# Mutating a minibinder against 2-hydroxychromene-2-carboxylate isomerase

The binder covers a mixed surface on its target, 2-hydroxychromene-2-carboxylate isomerase from Alphaproteobacteria: a cluster of loops beside a largely polar helical face. All structures and binding changes described here are computed, not measured.

Target sequence: MNKLPVWVFFNFRSPYCYLISKNLFTLCDDFDIEFVWRPLGGWTGRSPPERAKHKLPIARQDVARWCKRMNIPMNPPPITTDPTRAAAASFYAEQEGRLKEYIIETMKLEWSEGVDIGQTDAIETIAQLVGLDKTSLVAAADSADNHEKLTASAQDAEKMNVIGVPTLVIEDQIFWGNDRLDFVREELQARGAAKP

Starting binder, 86 residues: REFSDEEAYELLVGIMRLFDRVIEILGVKYVTPLFDLPGVGKSVSDLIALLKKDPDAVATVEIFYAGEDGFKKVPVKVSAAELARL

In silico complex, binder last:
């Protein structure tokens, strides 16, 4: 095996995953790595509802500060947005070699444009934006096999002590947060993964 | 659909509590629901819209989980009455 695996635990509902989506793939540009894609559904790792109600305004303030610094829009999706269908469909996008574009355009549609990415018309829009067949992407979003893969991603997160998103894992090193990419780059450099 | 965030959130919380009960009964850590709901829609937002429009509506959501002998699925009924019992 020539490429160092980097596990990526990601949740399409998370505004922090929106933030990291802007720079995540620069790792692939600079380092000889392969992402092990582990998307989570919207019903994995949830806070109890009463705690979540208090955390949402705080997270919204924090993400707004990041968006201002990064000069990117923030237009939150409806509060009922469930990322599970988009996460299930991402396995088809990965199969078709479009995972990078899929992640970037889905998170932009959701967090820059305020779209409920759980809706079929949103998934069809994503297919058009990234050059995938609309019928196939929608079928992937509703595929029982892909929902099994989401369950498997959640099991992998548990086994690897991943408790939040976005999280990257390089062997025994766990990097949790949208703002840990500089440390990820240092680790990849130390492991000799930099491209010539 | 443009619902008030508070009304939609209350229904979402009810669904979350229902699925937490399912998790407890199944003895697992988490579940993955599939909202492919014939005659209703394809998302939890479609389910929430249905429950707001029709308090007598019942939808069946397929729940995926990791059992002792592999990945499994179980149907779960969702209705205003079921949510009220939680």
């Amino acid at each position: 095996m020539n490429k160092l695996p980097v596990w990526v635990f990601f949740n399409f509902r998370s505004p922090y995953c929106y933030l990291i989506s802007k720079n995540l793939f620069t790792l692939c540009d600079d380092f000889d790595i392969e992402f092990v894609w582990r998307p989570l559904g919207g019903w994995t790792g949830r806070s109890p509802p009463e705690r979540a109600k208090h955390k949402l305004p705080i997270a919204r303030q924090d993400v707004a500060r990041w968006c201002k610094r990064m000069n990117i829009p923030m237009n939150p999706p409806p509060i009922t947005t469930d990322p599970t269908r988009a996460a299930a469909a991402s396995f088809y996008a990965e199969q078709e070699g479009r995972l990078k574009e899929y992640i970037i355009e889905t998170m932009k549609l959701e967090w820059s444009e305020g779209v409920d990415i759980g809706q079929t018309d949103a998934i069809e829009t994503i297919a058009q934006l990234v050059g995938l067949d609309k019928t196939s992407l929608v079928a992937a979003a509703d595929s029982a096999d892909n929902h099994e893969k989401l369950t498997a991603s959640a099991q992998d997160a548990e086994k690897m002590n991943v408790i939040g998103v976005p999280t990257l894992v390089i062997e025994d090193q766990i990097f949790w947060g949208n703002d840990r990419l500089d440390f990820v780059r240092e680790e990849l450099q130390a492991r000799g993964a930099a491209k010539p | 659909r443009e619902f008030s965030d508070e009304e939609a959130y209350e229904l979402l919380v009810g669904i979350m509590r229902l699925f937490d009960r399912v998790i407890e009964i199944l003895g697992v850590k988490y579940v993955t629901p599939l909202f492919d709901l014939p005659g209703v829609g394809k998302s939890v937002s479609d389910l929430i819209a249905l429950l707001k429009k029709d308090p007598d509506a019942v939808a069946t959501v397929e729940i995926f989980y990791a059992g002792e002998d592999g990945f499994k699925k179980v149907p779960v009924k969702v209705s205003a009455a079921e949510l009220a019992r939680l």

The binder's helices lie mainly against the target's loops, around Trp43, Ile79 and Thr80. Its strands cover the target's helical stretch from Ala144 to Glu158. Each mutant is built on, and compared with, the template, meaning the best design so far. Mutations always refer to the binder.

## 1. S43E

Computed against the template, S43E is strongly negative for binding. The binder's Ser43 sits in a loop just before the second helix and hydrogen bonds to the target's Gln119. With glutamate there, no reliable pose emerges, so the new contacts are unknown. A longer, charged side chain may be hard to fit where a small hydroxyl serves. Serine stays.

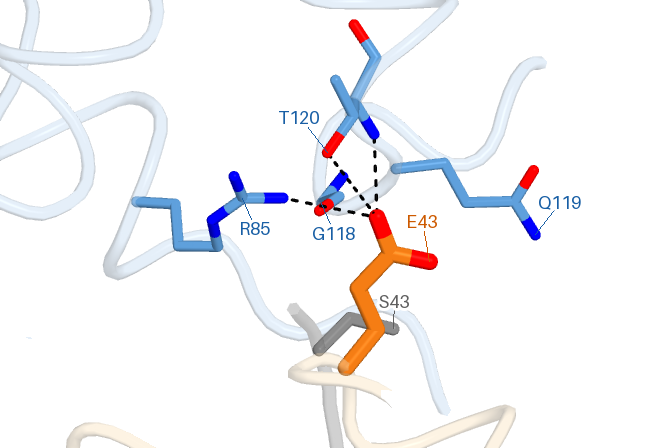
S43E near the target's Arg85, Gly118 and Gln119, with the old side chain in gray, the new one in orange and target residues in blue. In every panel, a dashed line is a polar contact in that particular model; some don't hold up in repeat predictions, and the text doesn't count them.

## 2. F64I

After F64I, the binder is predicted to gain affinity over the template. Phe64, on the binder's second strand, rests on the target's Ala144 and His147. Isoleucine keeps His147 and reaches Glu148 in place of Ala144, while the binder's Thr32 loses touch with the target's Leu150. A compact, branched side chain, well suited to a strand, may fit this helical face better than a ring. This mutant becomes the template.

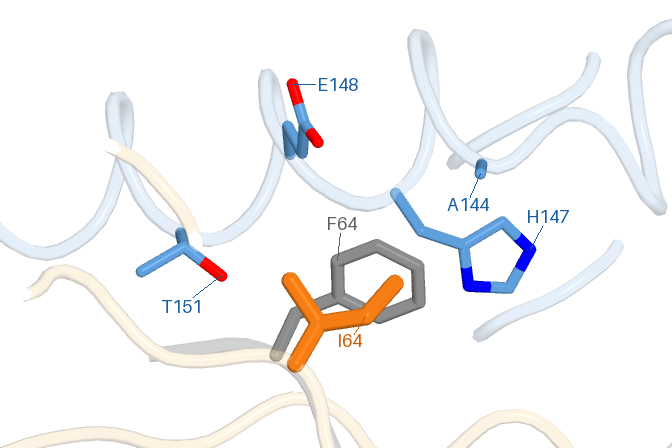
F64I beside the target's Ala144, His147, Glu148 and Thr151.

## 3. Y30H+L34R

What Y30H+L34R produces is tighter predicted binding. In a binder loop, His30 keeps tyrosine's packing on the target's Ala154 and Gln155 and its hydrogen bond to Glu158, but no longer reaches Thr44. On the binder's first strand, Arg34 packs on the target's His147 as leucine does, and adds a hydrogen bond to the backbone of Asp142.

Elsewhere, the binder's Asp46 gains a hydrogen bond to the target's Gln119, and its Asp20 loses a salt bridge to the target's Arg46. The new backbone bond could help, but the two mutations cannot be judged separately. Both are carried forward.

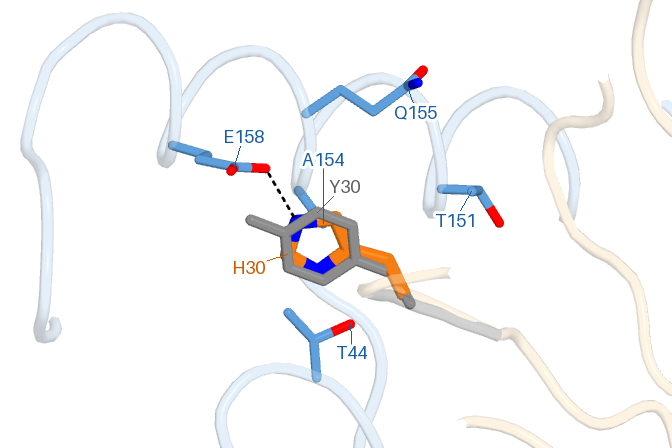
Y30H among the target's Thr44, Ala154, Gln155 and Glu158.

## 4. I64R

I64R is computed to be sharply unfavorable for binding. It removes the binder's isoleucine from the target's His147 and Glu148, and the complex can no longer be placed with confidence. Arginine might look like a partner for that glutamate. Yet both residues that work here, phenylalanine and isoleucine, are nonpolar, which suggests that the site needs packing more than charge. Ile64 remains.

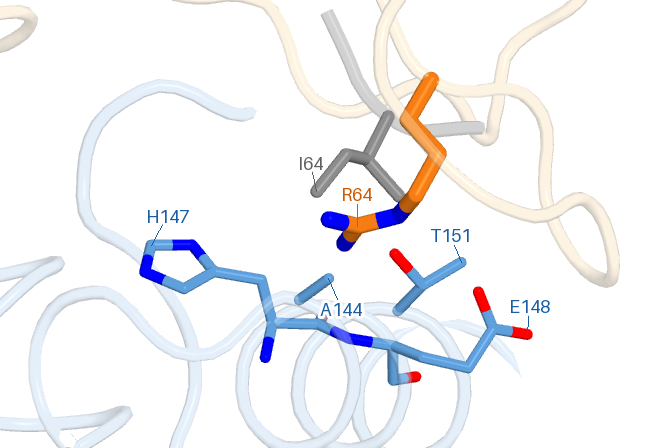
I64R next to the target's Ala144, His147 and Glu148.

## 5. K29N+R34Y

With K29N+R34Y, the binder is expected to lose affinity relative to the template. The binder's loop residue Lys29 forms a salt bridge with the target's Glu158, which asparagine replaces with a hydrogen bond. Tyr34 keeps arginine's contacts and also packs on the target's Asp142, while the binder's Asp46 loses its bond to Gln119. Both mutations remove a positive charge near an acidic target residue, so either could be responsible. Neither is kept.

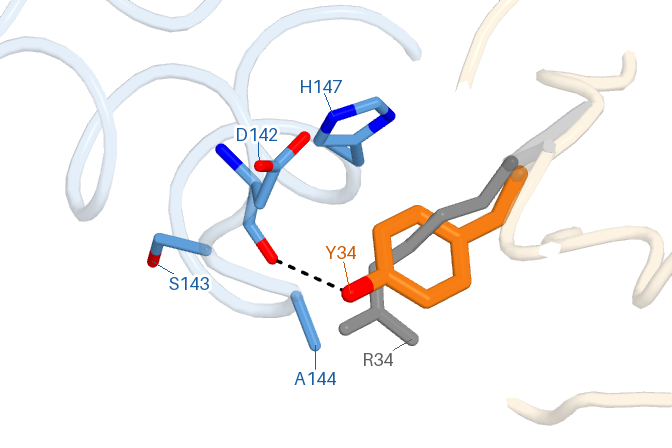
R34Y by the target's Asp142, Ala144 and His147.

## 6. R1Y

R1Y leaves predicted binding essentially unaltered. Neither arginine nor tyrosine at the binder's N-terminus makes lasting contact with the target. The bond from the binder's Asp46 to the target's Gln119 disappears here too, so it probably contributes little. The template is unchanged.

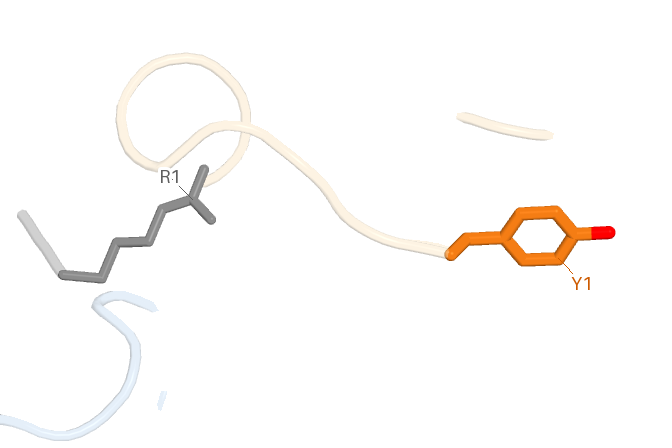
R1Y, with the old binder laid onto the new pose and no target residue close enough to draw.

## 7. F71H

Set against the template, F71H is about flat for computed binding. Phe71, on the binder's third strand, lies on the target's Glu148 and Thr151. Histidine preserves both contacts and adds a hydrogen bond to the Glu148 backbone. Either flat ring seems able to cover this patch, and the new bond may only repay the cost of taking a polar group out of water. Phenylalanine stays.

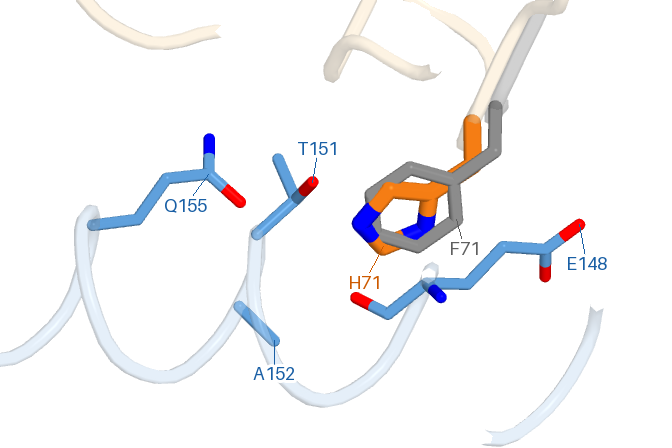
F71H against the target's Glu148, Thr151 and Ala152.

## 8. F35N

After F35N, the binder shows a large predicted loss in affinity. Phe35, in the loop after the binder's first strand, packs on the target's Trp43, and the asparagine mutant yields no trustworthy pose. A small polar amide is a poor substitute for an aromatic ring against tryptophan, so the likely cause is the loss of hydrophobic packing. The mutation is dropped.

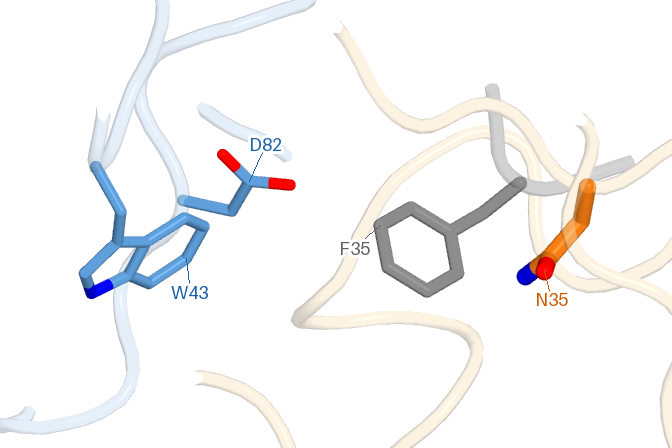
F35N near the target's Trp43 and Asp82.

## 9. F19E+K42Q

What F19E+K42Q brings is much weaker modelled binding. Phe19, on the binder's first helix, also packs on the target's Trp43, which glutamate only grazes. The binder's loop residue Lys42 lies along the target's Arg85 and forms a salt bridge with Asp142, whereas glutamine merely rests on Asp142.

The binder's Pro33 and Phe35 also leave the target's Trp43, and Met16 leaves Arg46, although Tyr9 gains contact with Lys53. A charge in the hydrophobic cluster plausibly disrupts it, but the lost salt bridge may matter too. Both mutations are discarded.

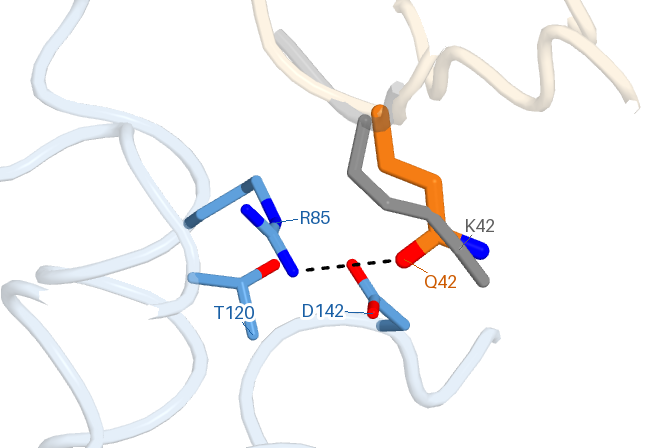
K42Q near the target's Arg85, Thr120 and Asp142.

## 10. F71P+A84Q

The computed effect of F71P+A84Q on binding is strongly negative. The binder's Pro71 only brushes the target's Ala144 and Glu148, where phenylalanine packs on Glu148 and Thr151. Position 84, on the binder's third helix, has no stable target contact before or after.

Among wider shifts, the binder's Thr32 leaves the target's His147, Phe35 leaves Trp43, and Ser45 loses a hydrogen bond to the Thr80 backbone. Proline lacks a backbone NH and tends to distort strands, making it the likelier cause, though it is not tested alone. The template stands.

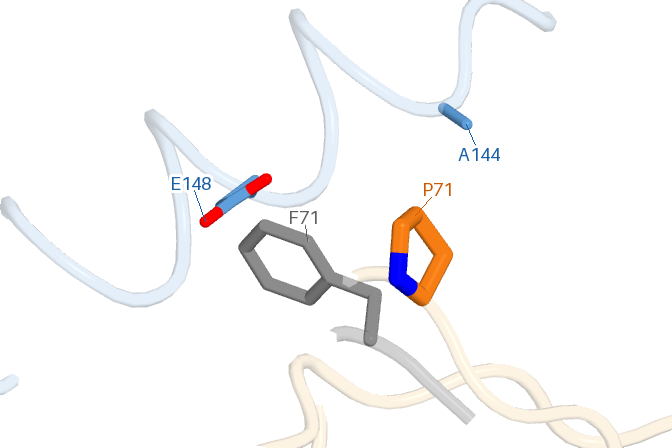
F71P near the target's Ala144 and Glu148, with the old binder laid onto the new pose.

## 11. R17K+R34Y

Following R17K+R34Y, the binder's predicted affinity falls below the template's. Arg17, on the binder's first helix, forms a salt bridge with the target's Glu50 that the shorter lysine does not maintain. Tyr34 again keeps the target's His147 and the Asp142 backbone bond, with extra packing on Asp142. Both mutants containing R34Y fare worse, which casts suspicion on tyrosine, but each also loses a salt bridge through its other mutation. Neither change is retained.

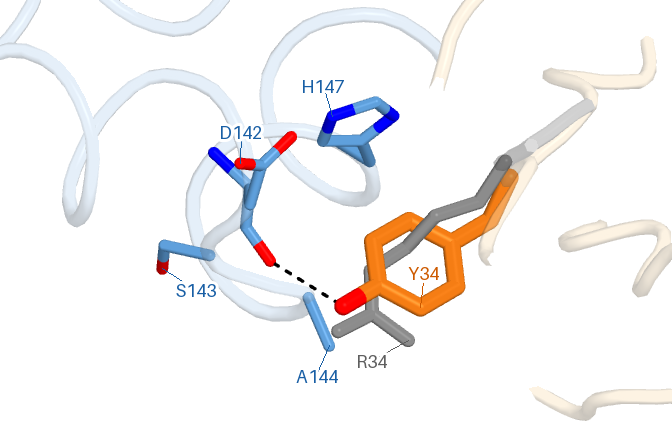
R34Y alongside the target's Asp142, Ser143, Ala144 and His147.

## 12. V13I

V13I gives practically unchanged predicted binding. Valine and isoleucine at this position on the binder's first helix both pack on the target's Pro49. New contacts appear elsewhere, including a salt bridge from the binder's Glu10 to the target's Lys53, without evident benefit. Valine seems large enough already, and it stays.

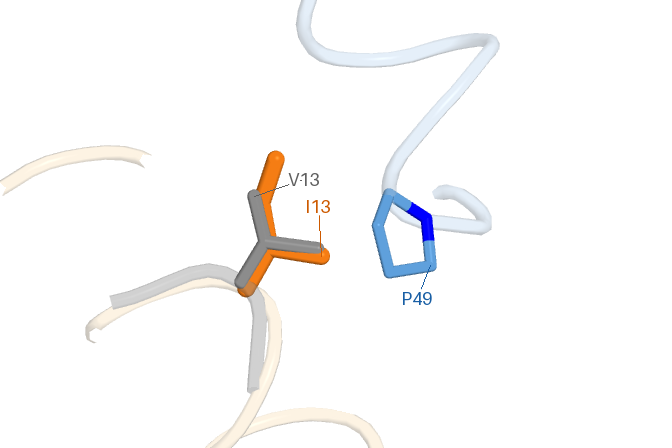
V13I against the target's Pro49.

## 13. R34M+V44L

Compared with the template, R34M+V44L is computed to be positive for binding. The binder's Met34 gives up the hydrogen bond to the target's Asp142 backbone but packs across Asp142, Ala144 and His147. On the binder's second helix, Leu44 keeps valine's contacts with the target's Trp43 and Asp82 and extends to Thr80.

The binder's Asp5 also gains a hydrogen bond to the target's Ile79 backbone, while Asp46 loses its bond to Gln119. Fuller nonpolar packing may explain the gain, though the credit cannot be divided. Both mutations enter the template.

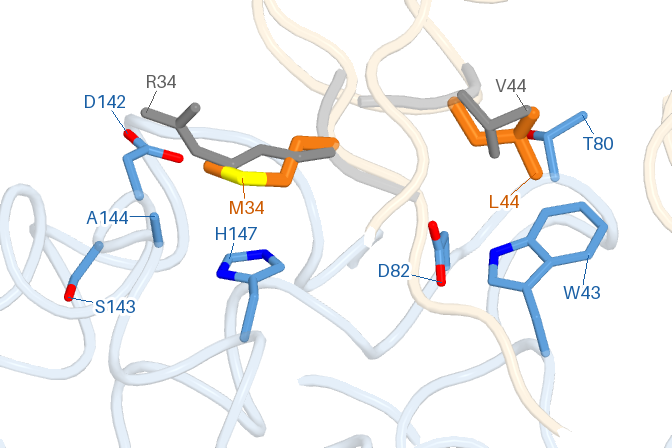
R34M+V44L among the target's Trp43, Thr80, Asp82, Asp142, Ala144 and His147.

## 14. L12M+L44K

After L12M+L44K, the binder is expected to lose a great deal of affinity. Met12, on the binder's first helix, packs on the target's Ile79 just as leucine does. The binder's Lys44 keeps only the target's Asp82, forming no salt bridge with it, and abandons Trp43 and Thr80. The binder's Asp5 loses its bond to Ile79, while Tyr9 gains one to the target's Lys53 backbone. Lysine in a site that suits valine and leucine is the more probable cause, although it is not isolated. Both leucines remain.

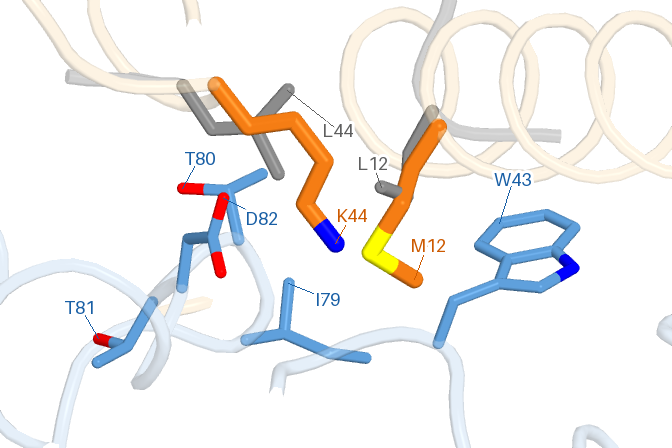
L12M+L44K around the target's Trp43, Ile79, Thr80 and Asp82.

## 15. M16Q+M34R

What M16Q+M34R yields is about the same predicted binding. Met16, on the binder's first helix, packs on the target's Trp43, Arg46 and Pro49. Glutamine trades Arg46 for Pro48 and adds a hydrogen bond to the Glu50 backbone. The binder's Arg34 recovers its bond to the target's Asp142 backbone and packs on Ala144 and His147.

Contacts shift along the first helix, with the binder's Ile15 leaving the target's Trp43 and Leu12 moving from Ile79 to Pro49. The mutations may each be neutral, or they may offset one another. Neither is adopted.

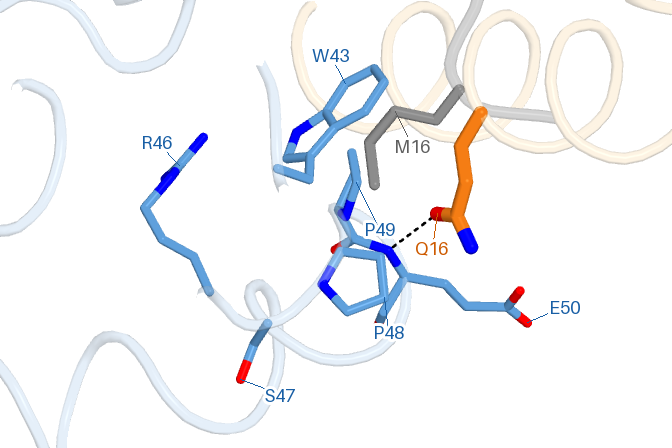
M16Q by the target's Trp43, Arg46, Pro48, Pro49 and Glu50.

## What the predictions favor

The best design is mutant 13, which differs from the start by Y30H+L34M+V44L+F64I. Its modelled interface is confident, and it is predicted to bind far better than the starting binder.

Final binder: REFSDEEAYELLVGIMRLFDRVIEILGVKHVTPMFDLPGVGKSLSDLIALLKKDPDAVATVEIIYAGEDGFKKVPVKVSAAELARL

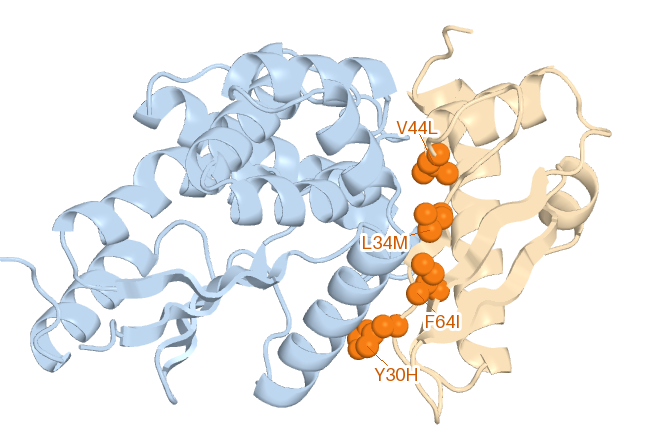
The final complex, with the target in pale blue, the binder in pale orange and side chains that differ from the start as orange spheres.

The predictions favor a hydrophobic cluster around the target's Trp43, supplied by the binder's Ile15, Met16, Phe19, Pro33, Phe35 and Leu44. The clearest evidence is for an aromatic ring at position 35, while paired mutations point to a ring at 19 and an aliphatic side chain at 44.

On the target's helical face, they favor isoleucine at binder position 64 and a flat ring, phenylalanine or histidine, at 71. A long, flexible methionine or arginine suits position 34, and His30 accompanies a predicted gain.

Among the polar contacts, the binder's small Ser43 is best left against the target's Gln119. Less certainly, the predictions support keeping the binder's Arg17, Lys29 and Lys42 near the target's Glu50, Glu158 and Asp142, respectively.

The binder changes to avoid are glutamate at 43, arginine at 64 and asparagine at 35. Charges at 19 or 44, proline at 71 and possibly tyrosine at 34 also look unfavorable, though each appears only alongside another mutation.